Scientist: The target is an antibiotic biosynthesis monooxygenase from Pseudomonadota, or possibly one domain of it: MYAVTVLFDIRPEYESNFEARVVRQAAESLDLEPGCRVFDVCRDEDQRNRFFLYEIYDDDDAFRAHLESNHFQAFDDDIRAWVLKKKVWTYRRLRPLG

The starting antibody Fv, numbered sequentially along each chain, is: VH: EVQLVESGGGLVQPGGSLRLSCAASGFTDNNYEDHWVRQAPGKGLEWVGLIGSVIGYTIYDPKFQDRATISADNSKNTAYLQMNSLRAEDTAVYYCARLEDVELKYWGQGTLVTVSS VL: DIQMTQSPSSLSASVGDRVTITCRASRDLIGALNWYQQKPGKAPKVLIYYADKLEEGVPSRFSGSGSGTDYTLTISSLQPEDFATYYCLQTFSNPWTFGQGTKVEIK

Folding the sequences together gives this model.
């Protein structure tokens, strides 16, 4: 399995807009992408403009399909002006196996 | 001390092609976008496109989409802009600039492309 | 594409003057606008991001303001090193678009 983590810092005035939008993106990825297994959206309780995404894909090709999808590109366009910081890390998931 | 250095500019005939390079050094953050921006002599700045570092996604200004290709070789810390079907109006200084968070903070010195018969 | 109209195209000013430069966008940017300074033969340098946030190491005489479609860069007391061309850049949507530039010249 191919794991992806994303950190977002969002402009404080758009925190609620981003939360709603990224939760919708999570649902769209899980529904429309056969290779998307997990799409967890977390919000920092102390730094409320900070979001953490934990995503699991079948492999790096499944993640590439996610990035090329129309629904993700629409999400990326929608949120662009709200973002202060976006960081992405990719991993091979060692545990659980699958 | 971080640095971006463009190279590969020069004189090209109309209809020709050129590949520009943007070599990076001293950077520690592996999460960034490399953007290409050009400036015709005596004119303003014009955005060409970008490449993301982690996932290699590219976005272009539509006017360059069918004749420009942005790529990267992470083992060489270098981004590339391939331009085909060059015209006189493509004469410009081409900059690469790096976005780590929200602004294009780091810029190279630029490389001059002259398209002339 | 979002059209950016920057004004004035040039201005003459003396050291110590207050200078204002404006950008108007063809649509609401919600503050996704940056300001750059460029000196002859040099690459642009970022001054302001997200309309009003001062970049690290940029002197406090520079400030940005505005919202919606109208944005302003202000230099409160012009210094000799501030004679340059200034650009706004919208980062709201692709493609990113610059204003045409404002050349600030010594009077």

Colleague: Every structure and outcome here is inferred from a computed model of the interface, not measured.

Scientist: What's the predicted binding outcome of VH D101N with VL L29V?

Colleague: A large reduction. VH D101, in CDR-H3, forms a salt bridge with target K87, while VL L29, in CDR-L1, only grazes target A81. The candidate has no reliable placement on the target. Losing the charge is a plausible cause, but the two replacements can't be separated.

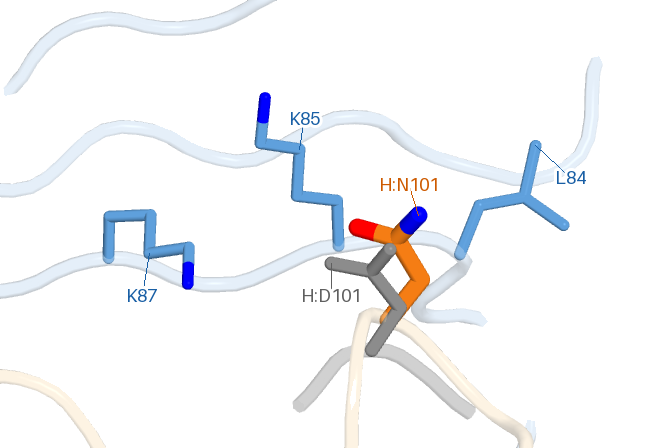
VH D101N near target L84, K85 and K87, with the old side chain gray, the new one orange and target residues blue. Dashes in these pictures mark polar contacts in a single prediction; a bond that most other predictions lack is treated as absent in the text.

Scientist: State whether VL W96F is predicted to be favourable or unfavourable for binding.

Colleague: Unfavourable. Either ring at this CDR-L3 position just brushes target R80, but VL Y50 loses its packing against target V83. The larger tryptophan may support the surrounding loops, though its own contacts don't explain the drop.

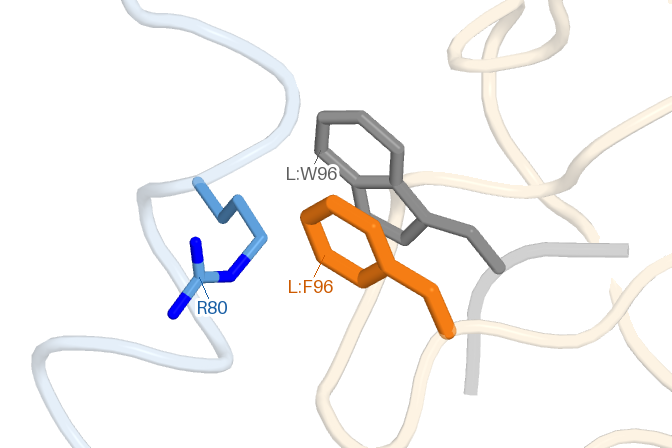
VL W96F beside target R80.

Scientist: Tell me what VH E33S/D101E does to predicted affinity.

Colleague: It lowers it sharply, leaving the binder's position uncertain. VH E33, in CDR-H1, has no consistent target contact in the parent. Glutamate at VH 101 keeps the charge that pairs with target K87 but reaches farther. Geometry may matter there, or E33 may contribute indirectly.

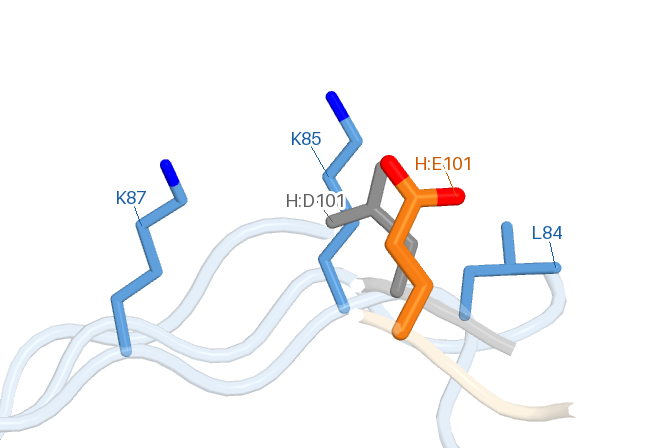
VH D101E near target L84, K85 and K87.

Scientist: Is VH D101W with VL I30V expected to outperform the parent at binding?

Colleague: No, it underperforms badly, with no dependable docking. Tryptophan puts a bulky, uncharged ring in place of the salt bridge to target K87. VL I30, in CDR-L1, rests against target Y14 and A81 and hydrogen-bonds to R11 through its backbone. Valine offers that patch less hydrophobic surface, so either replacement could be costly.

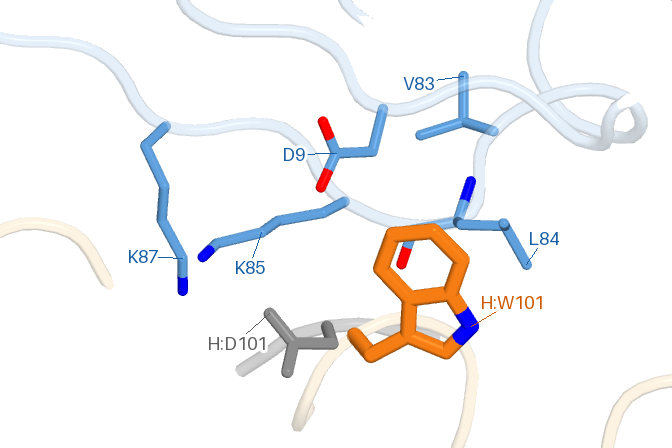
VH D101W, laid onto the parent's pose, with target D9, V83, L84, K85 and K87.

Scientist: Does VH N31Y with VL I30G strengthen the modelled hold on the target?

Colleague: No, it gets much weaker, and no clear arrangement emerges. VH N31, in CDR-H1, lies against target strand residues K87 and V88. Its backbone hydrogen-bonds to K87 and its side chain to the V88 backbone. Tyrosine may be too large for that fit, while glycine removes the VL side chain covering target Y14 and A81.

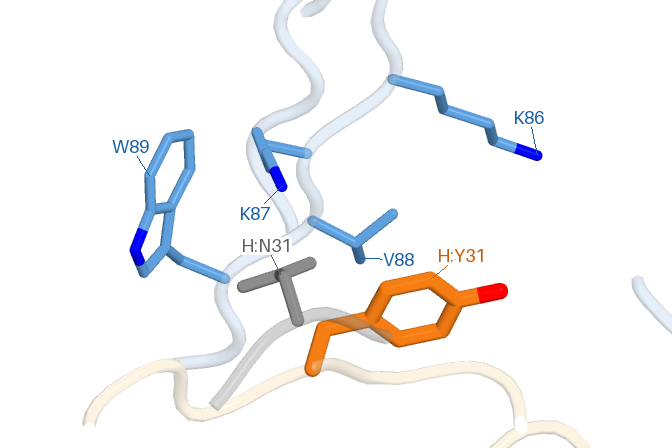
VH N31Y, laid onto the parent's pose, with target K86, K87, V88 and W89.

Scientist: What's the computed outcome for VL G31I/F92Y?

Colleague: A steep reduction in predicted binding, without a trustworthy pose. VL G31, in CDR-L1, skims target R11, and VL F92, in CDR-L3, sits against target A81. Isoleucine adds bulk and restricts the backbone, while tyrosine adds a hydroxyl near a nonpolar contact. Either might disturb the fit.

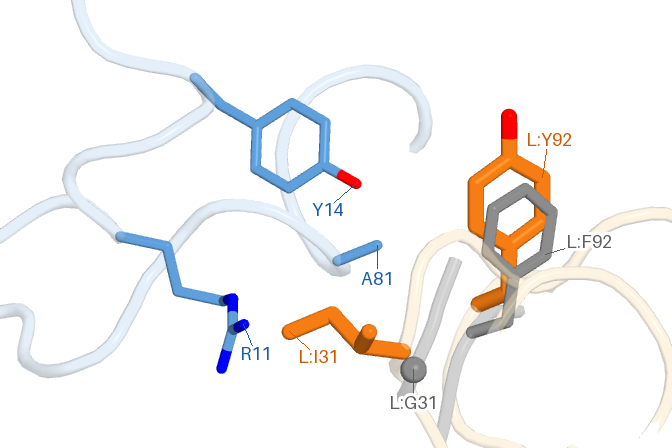
VL F92Y and G31I near target R11, Y14 and A81.

Scientist: Is VH N31A with VL Y50S favourable or unfavourable in the model?

Colleague: Strongly unfavourable; the complex is no longer well defined. VL Y50, in CDR-L2, contacts target R11, A81, V83 and L84 and hydrogen-bonds to the V83 backbone. Serine keeps a hydroxyl but lacks the ring's reach and surface. Alanine at VH 31 also can't make the side-chain bond to target V88.

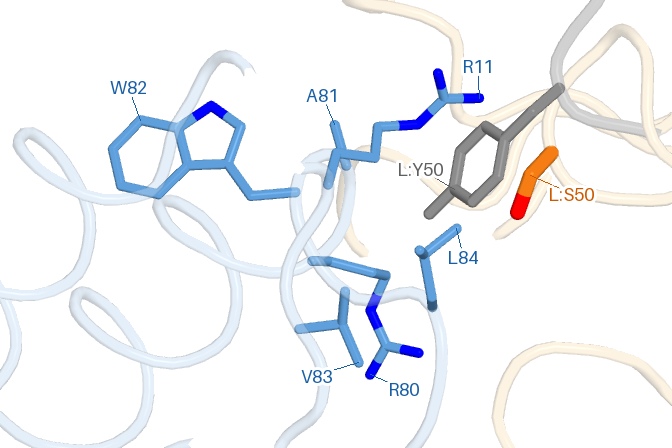
VL Y50S with target R11, R80, A81, W82, V83 and L84.

Scientist: Tell me what VH N31S with VL I30T does to expected affinity.

Colleague: It lowers it greatly, and the binder finds no settled position. Serine can hydrogen-bond but may be too short to reach the target V88 backbone. Threonine keeps isoleucine's branching but brings polarity to target Y14 and A81. The blame can't be divided.

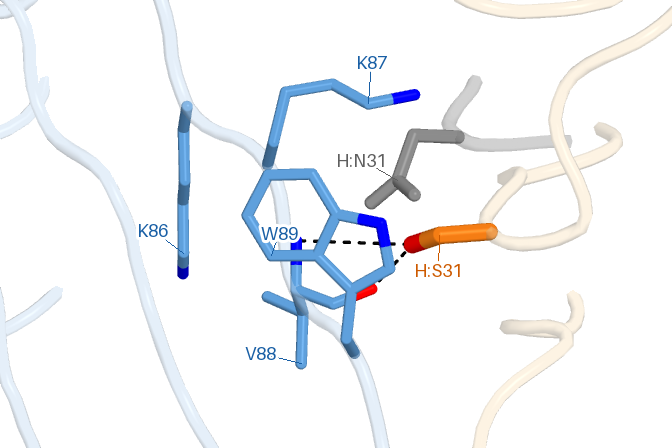
VH N31S beside target K86, K87, V88 and W89.

Scientist: Does VL Y50A/N94W outperform the parent in predicted binding?

Colleague: No, it falls far behind, with its placement unresolved. Alanine strips away the ring and hydroxyl that engage the target around V83. Tryptophan adds bulk in CDR-L3, where VL N94 lightly meets target R80. Both Y50 replacements suggest the ring matters, though neither comes alone.

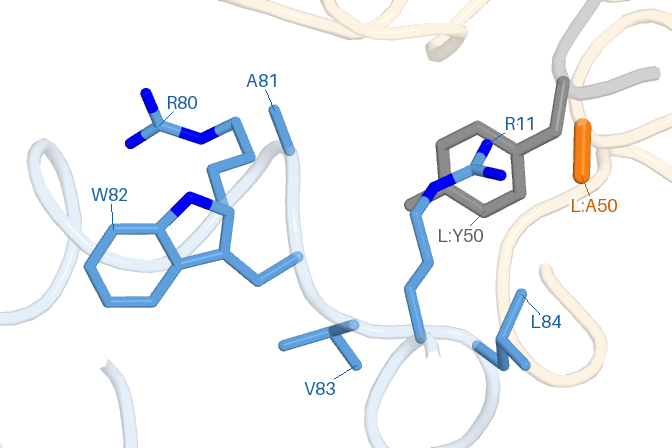
VL Y50A with target R11, R80, A81, W82, V83 and L84.

Scientist: Does VH N31D alone strengthen predicted binding?

Colleague: No, binding is predicted to be much weaker, and the docking becomes unreliable. Aspartate is nearly asparagine's shape, but it is charged and its side chain can't donate a hydrogen bond. I infer that the target V88 backbone needs a precisely placed donor, which also fits the tyrosine, alanine and serine candidates.

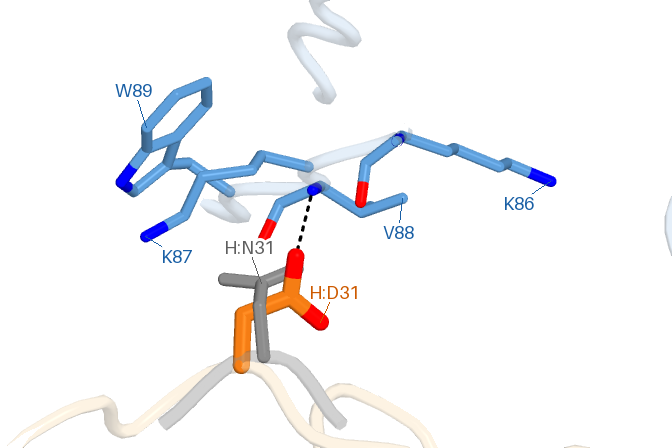
VH N31D beside target K86, K87, V88 and W89.

Scientist: What's the predicted binding outcome of VH D101S with VL I30K?

Colleague: A large reduction, again with no credible pose. Serine gives up the salt bridge to target K87. Lysine brings positive charge to the patch at target Y14 and A81, close to R11, which may repel it. The parent is still the starting design.

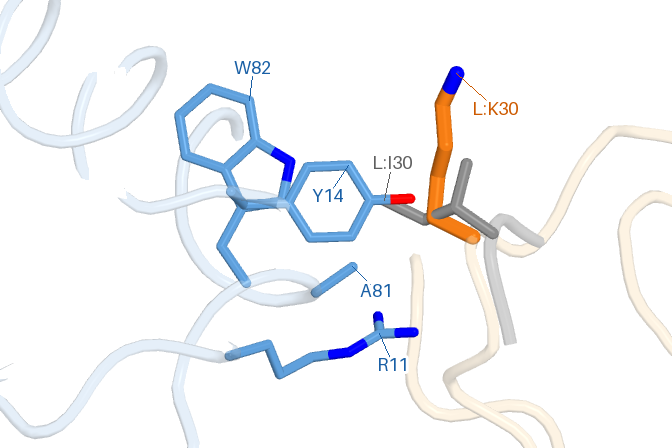
VL I30K, laid onto the parent's pose, with target R11, Y14, A81 and W82.

Scientist: State whether VH N30D with VL T91R is favourable or unfavourable for modelled binding.

Colleague: Favourable, so both carry forward. VH 30, in CDR-H1, goes from no regular contact to grazing target W89. VL 91, in CDR-L3, goes from brushing target R80 to placing a like charge near it, normally a liability. However, VH E33 gains a salt bridge with R80, and VL Y50 a hydrogen bond to the target A81 backbone. These may outweigh both the repulsion and the loss of VH N31's backbone bond to target K87. Neither replacement can take sole credit.

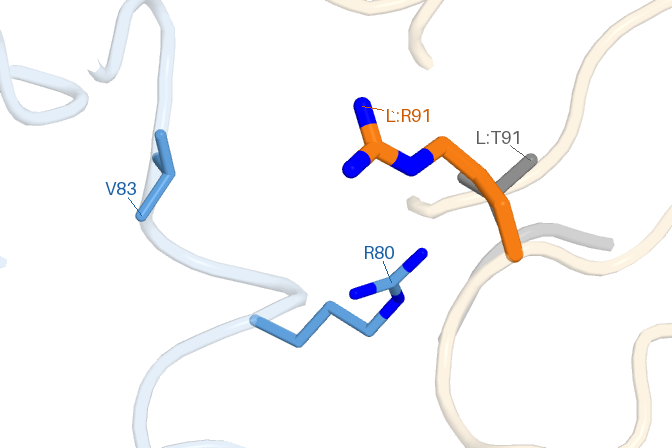
VL T91R near target R80 and V83.

Scientist: Tell me what VH D29V/I55V does to computed affinity.

Colleague: It lowers it greatly relative to the new parent. VH 29, in CDR-H1, loses its salt bridge with target K87. The shorter valine at VH 55, in CDR-H2, keeps target helix residues F63 and R64 but loses L67. VH N31's packing against K87 and the VH E33 bridge to target R80 also go, as does VL R91's proximity to R80. VH Y57 picks up target L67 and E68, and VH D101 picks up target K85, apparently without compensating.

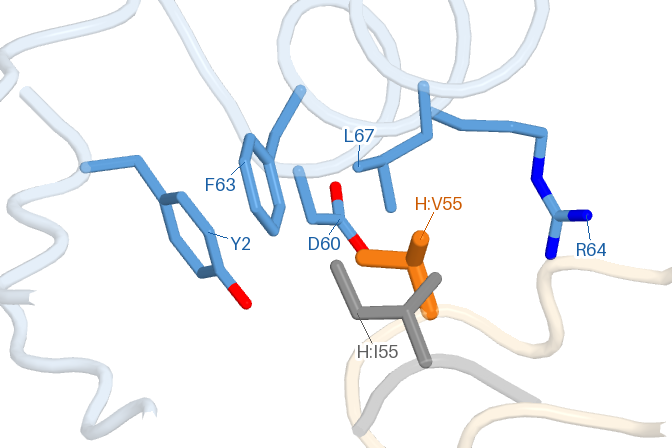
VH I55V with target Y2, D60, F63, R64 and L67.

Scientist: Is VH G52Y predicted to outperform the parent at binding?

Colleague: Yes, it outperforms and becomes the parent. The CDR-H2 glycine has no lasting target contact, whereas tyrosine lies against target V88 and hydrogen-bonds to the K86 and V88 backbones. VH V54 loses its V88 contact, while VH Y57 gains target L67 and F72. Tyrosine probably suits this strand because it supplies both a nonpolar face and a partner for exposed backbone.

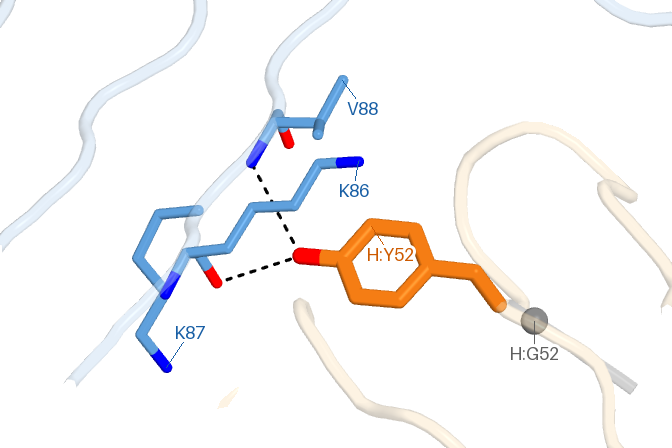
VH G52Y beside target K86, K87 and V88.

Scientist: Does VH L99F with VL P95T strengthen the predicted hold on the target?

Colleague: Yes, it strengthens it, and both are kept. VH 99, in CDR-H3, goes from no stable contact to skimming target R80, while VL 95, in CDR-L3, has none before or after. Elsewhere, VH D101 gains packing against target K85, VL F92 a backbone-to-backbone bond with target A81, and VL N94 a hydrogen bond to target D76. VL R91 loses its bond to the R80 backbone. The benefit looks indirect, perhaps from loops settling differently, and can't be assigned to either replacement.

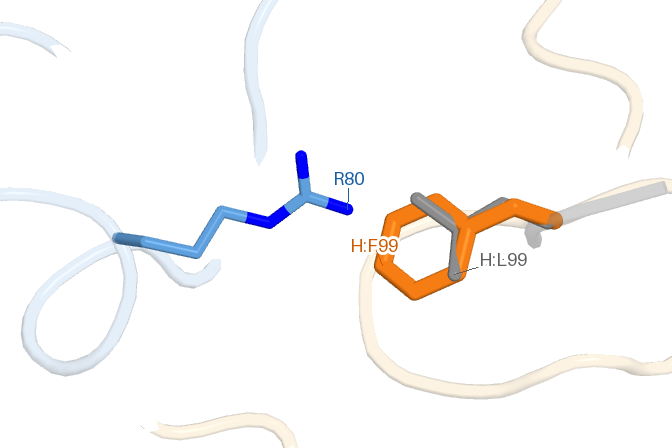
VH L99F near target R80.

Scientist: Which design is best overall?

Colleague: That last candidate, carrying VH N30D/G52Y/L99F and VL T91R/P95T. It has a confidently modelled interface and is predicted to bind far better than the start: VH: EVQLVESGGGLVQPGGSLRLSCAASGFTDDNYEDHWVRQAPGKGLEWVGLIYSVIGYTIYDPKFQDRATISADNSKNTAYLQMNSLRAEDTAVYYCARFEDVELKYWGQGTLVTVSS VL: DIQMTQSPSSLSASVGDRVTITCRASRDLIGALNWYQQKPGKAPKVLIYYADKLEEGVPSRFSGSGSGTDYTLTISSLQPEDFATYYCLQRFSNTWTFGQGTKVEIK

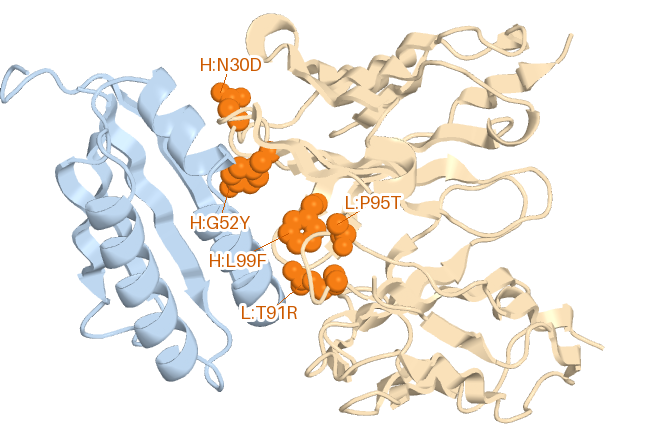
The final complex, with the target pale blue, the binder pale orange and side chains that differ from the start as orange spheres.

Scientist: So what does this target want from a binder?

Colleague: Along the target's K86 to V88 strand, the predictions favour an acid at VH 29 for K87, asparagine at VH 31 and tyrosine at VH 52. Those last two have the clearest support, from single replacements. Aspartate remains the safest choice at VH 101, although it ends up against target K85 rather than bridging to K87.

On the target's helices, they favour hydrophobic VH I55 against F63 and L67, VH Y57 at F72 and D76, acidic VH E33 and aromatic VL W96 at R80, and polar VL N94 at D76, D77 and R80. Around target A81 and L84, they favour nonpolar VL I30, A32 and F92 and VH V102, with VL Y50 supplying both ring and hydroxyl.

They argue against replacing VH N31, even with aspartate, or shrinking VL W96. With less certainty, since these changes come in pairs, avoid removing the acid at VH 29, altering VH D101 or VL I30, or shrinking VH I55 or VL Y50. The predicted gains all come from positions that initially make little or no target contact.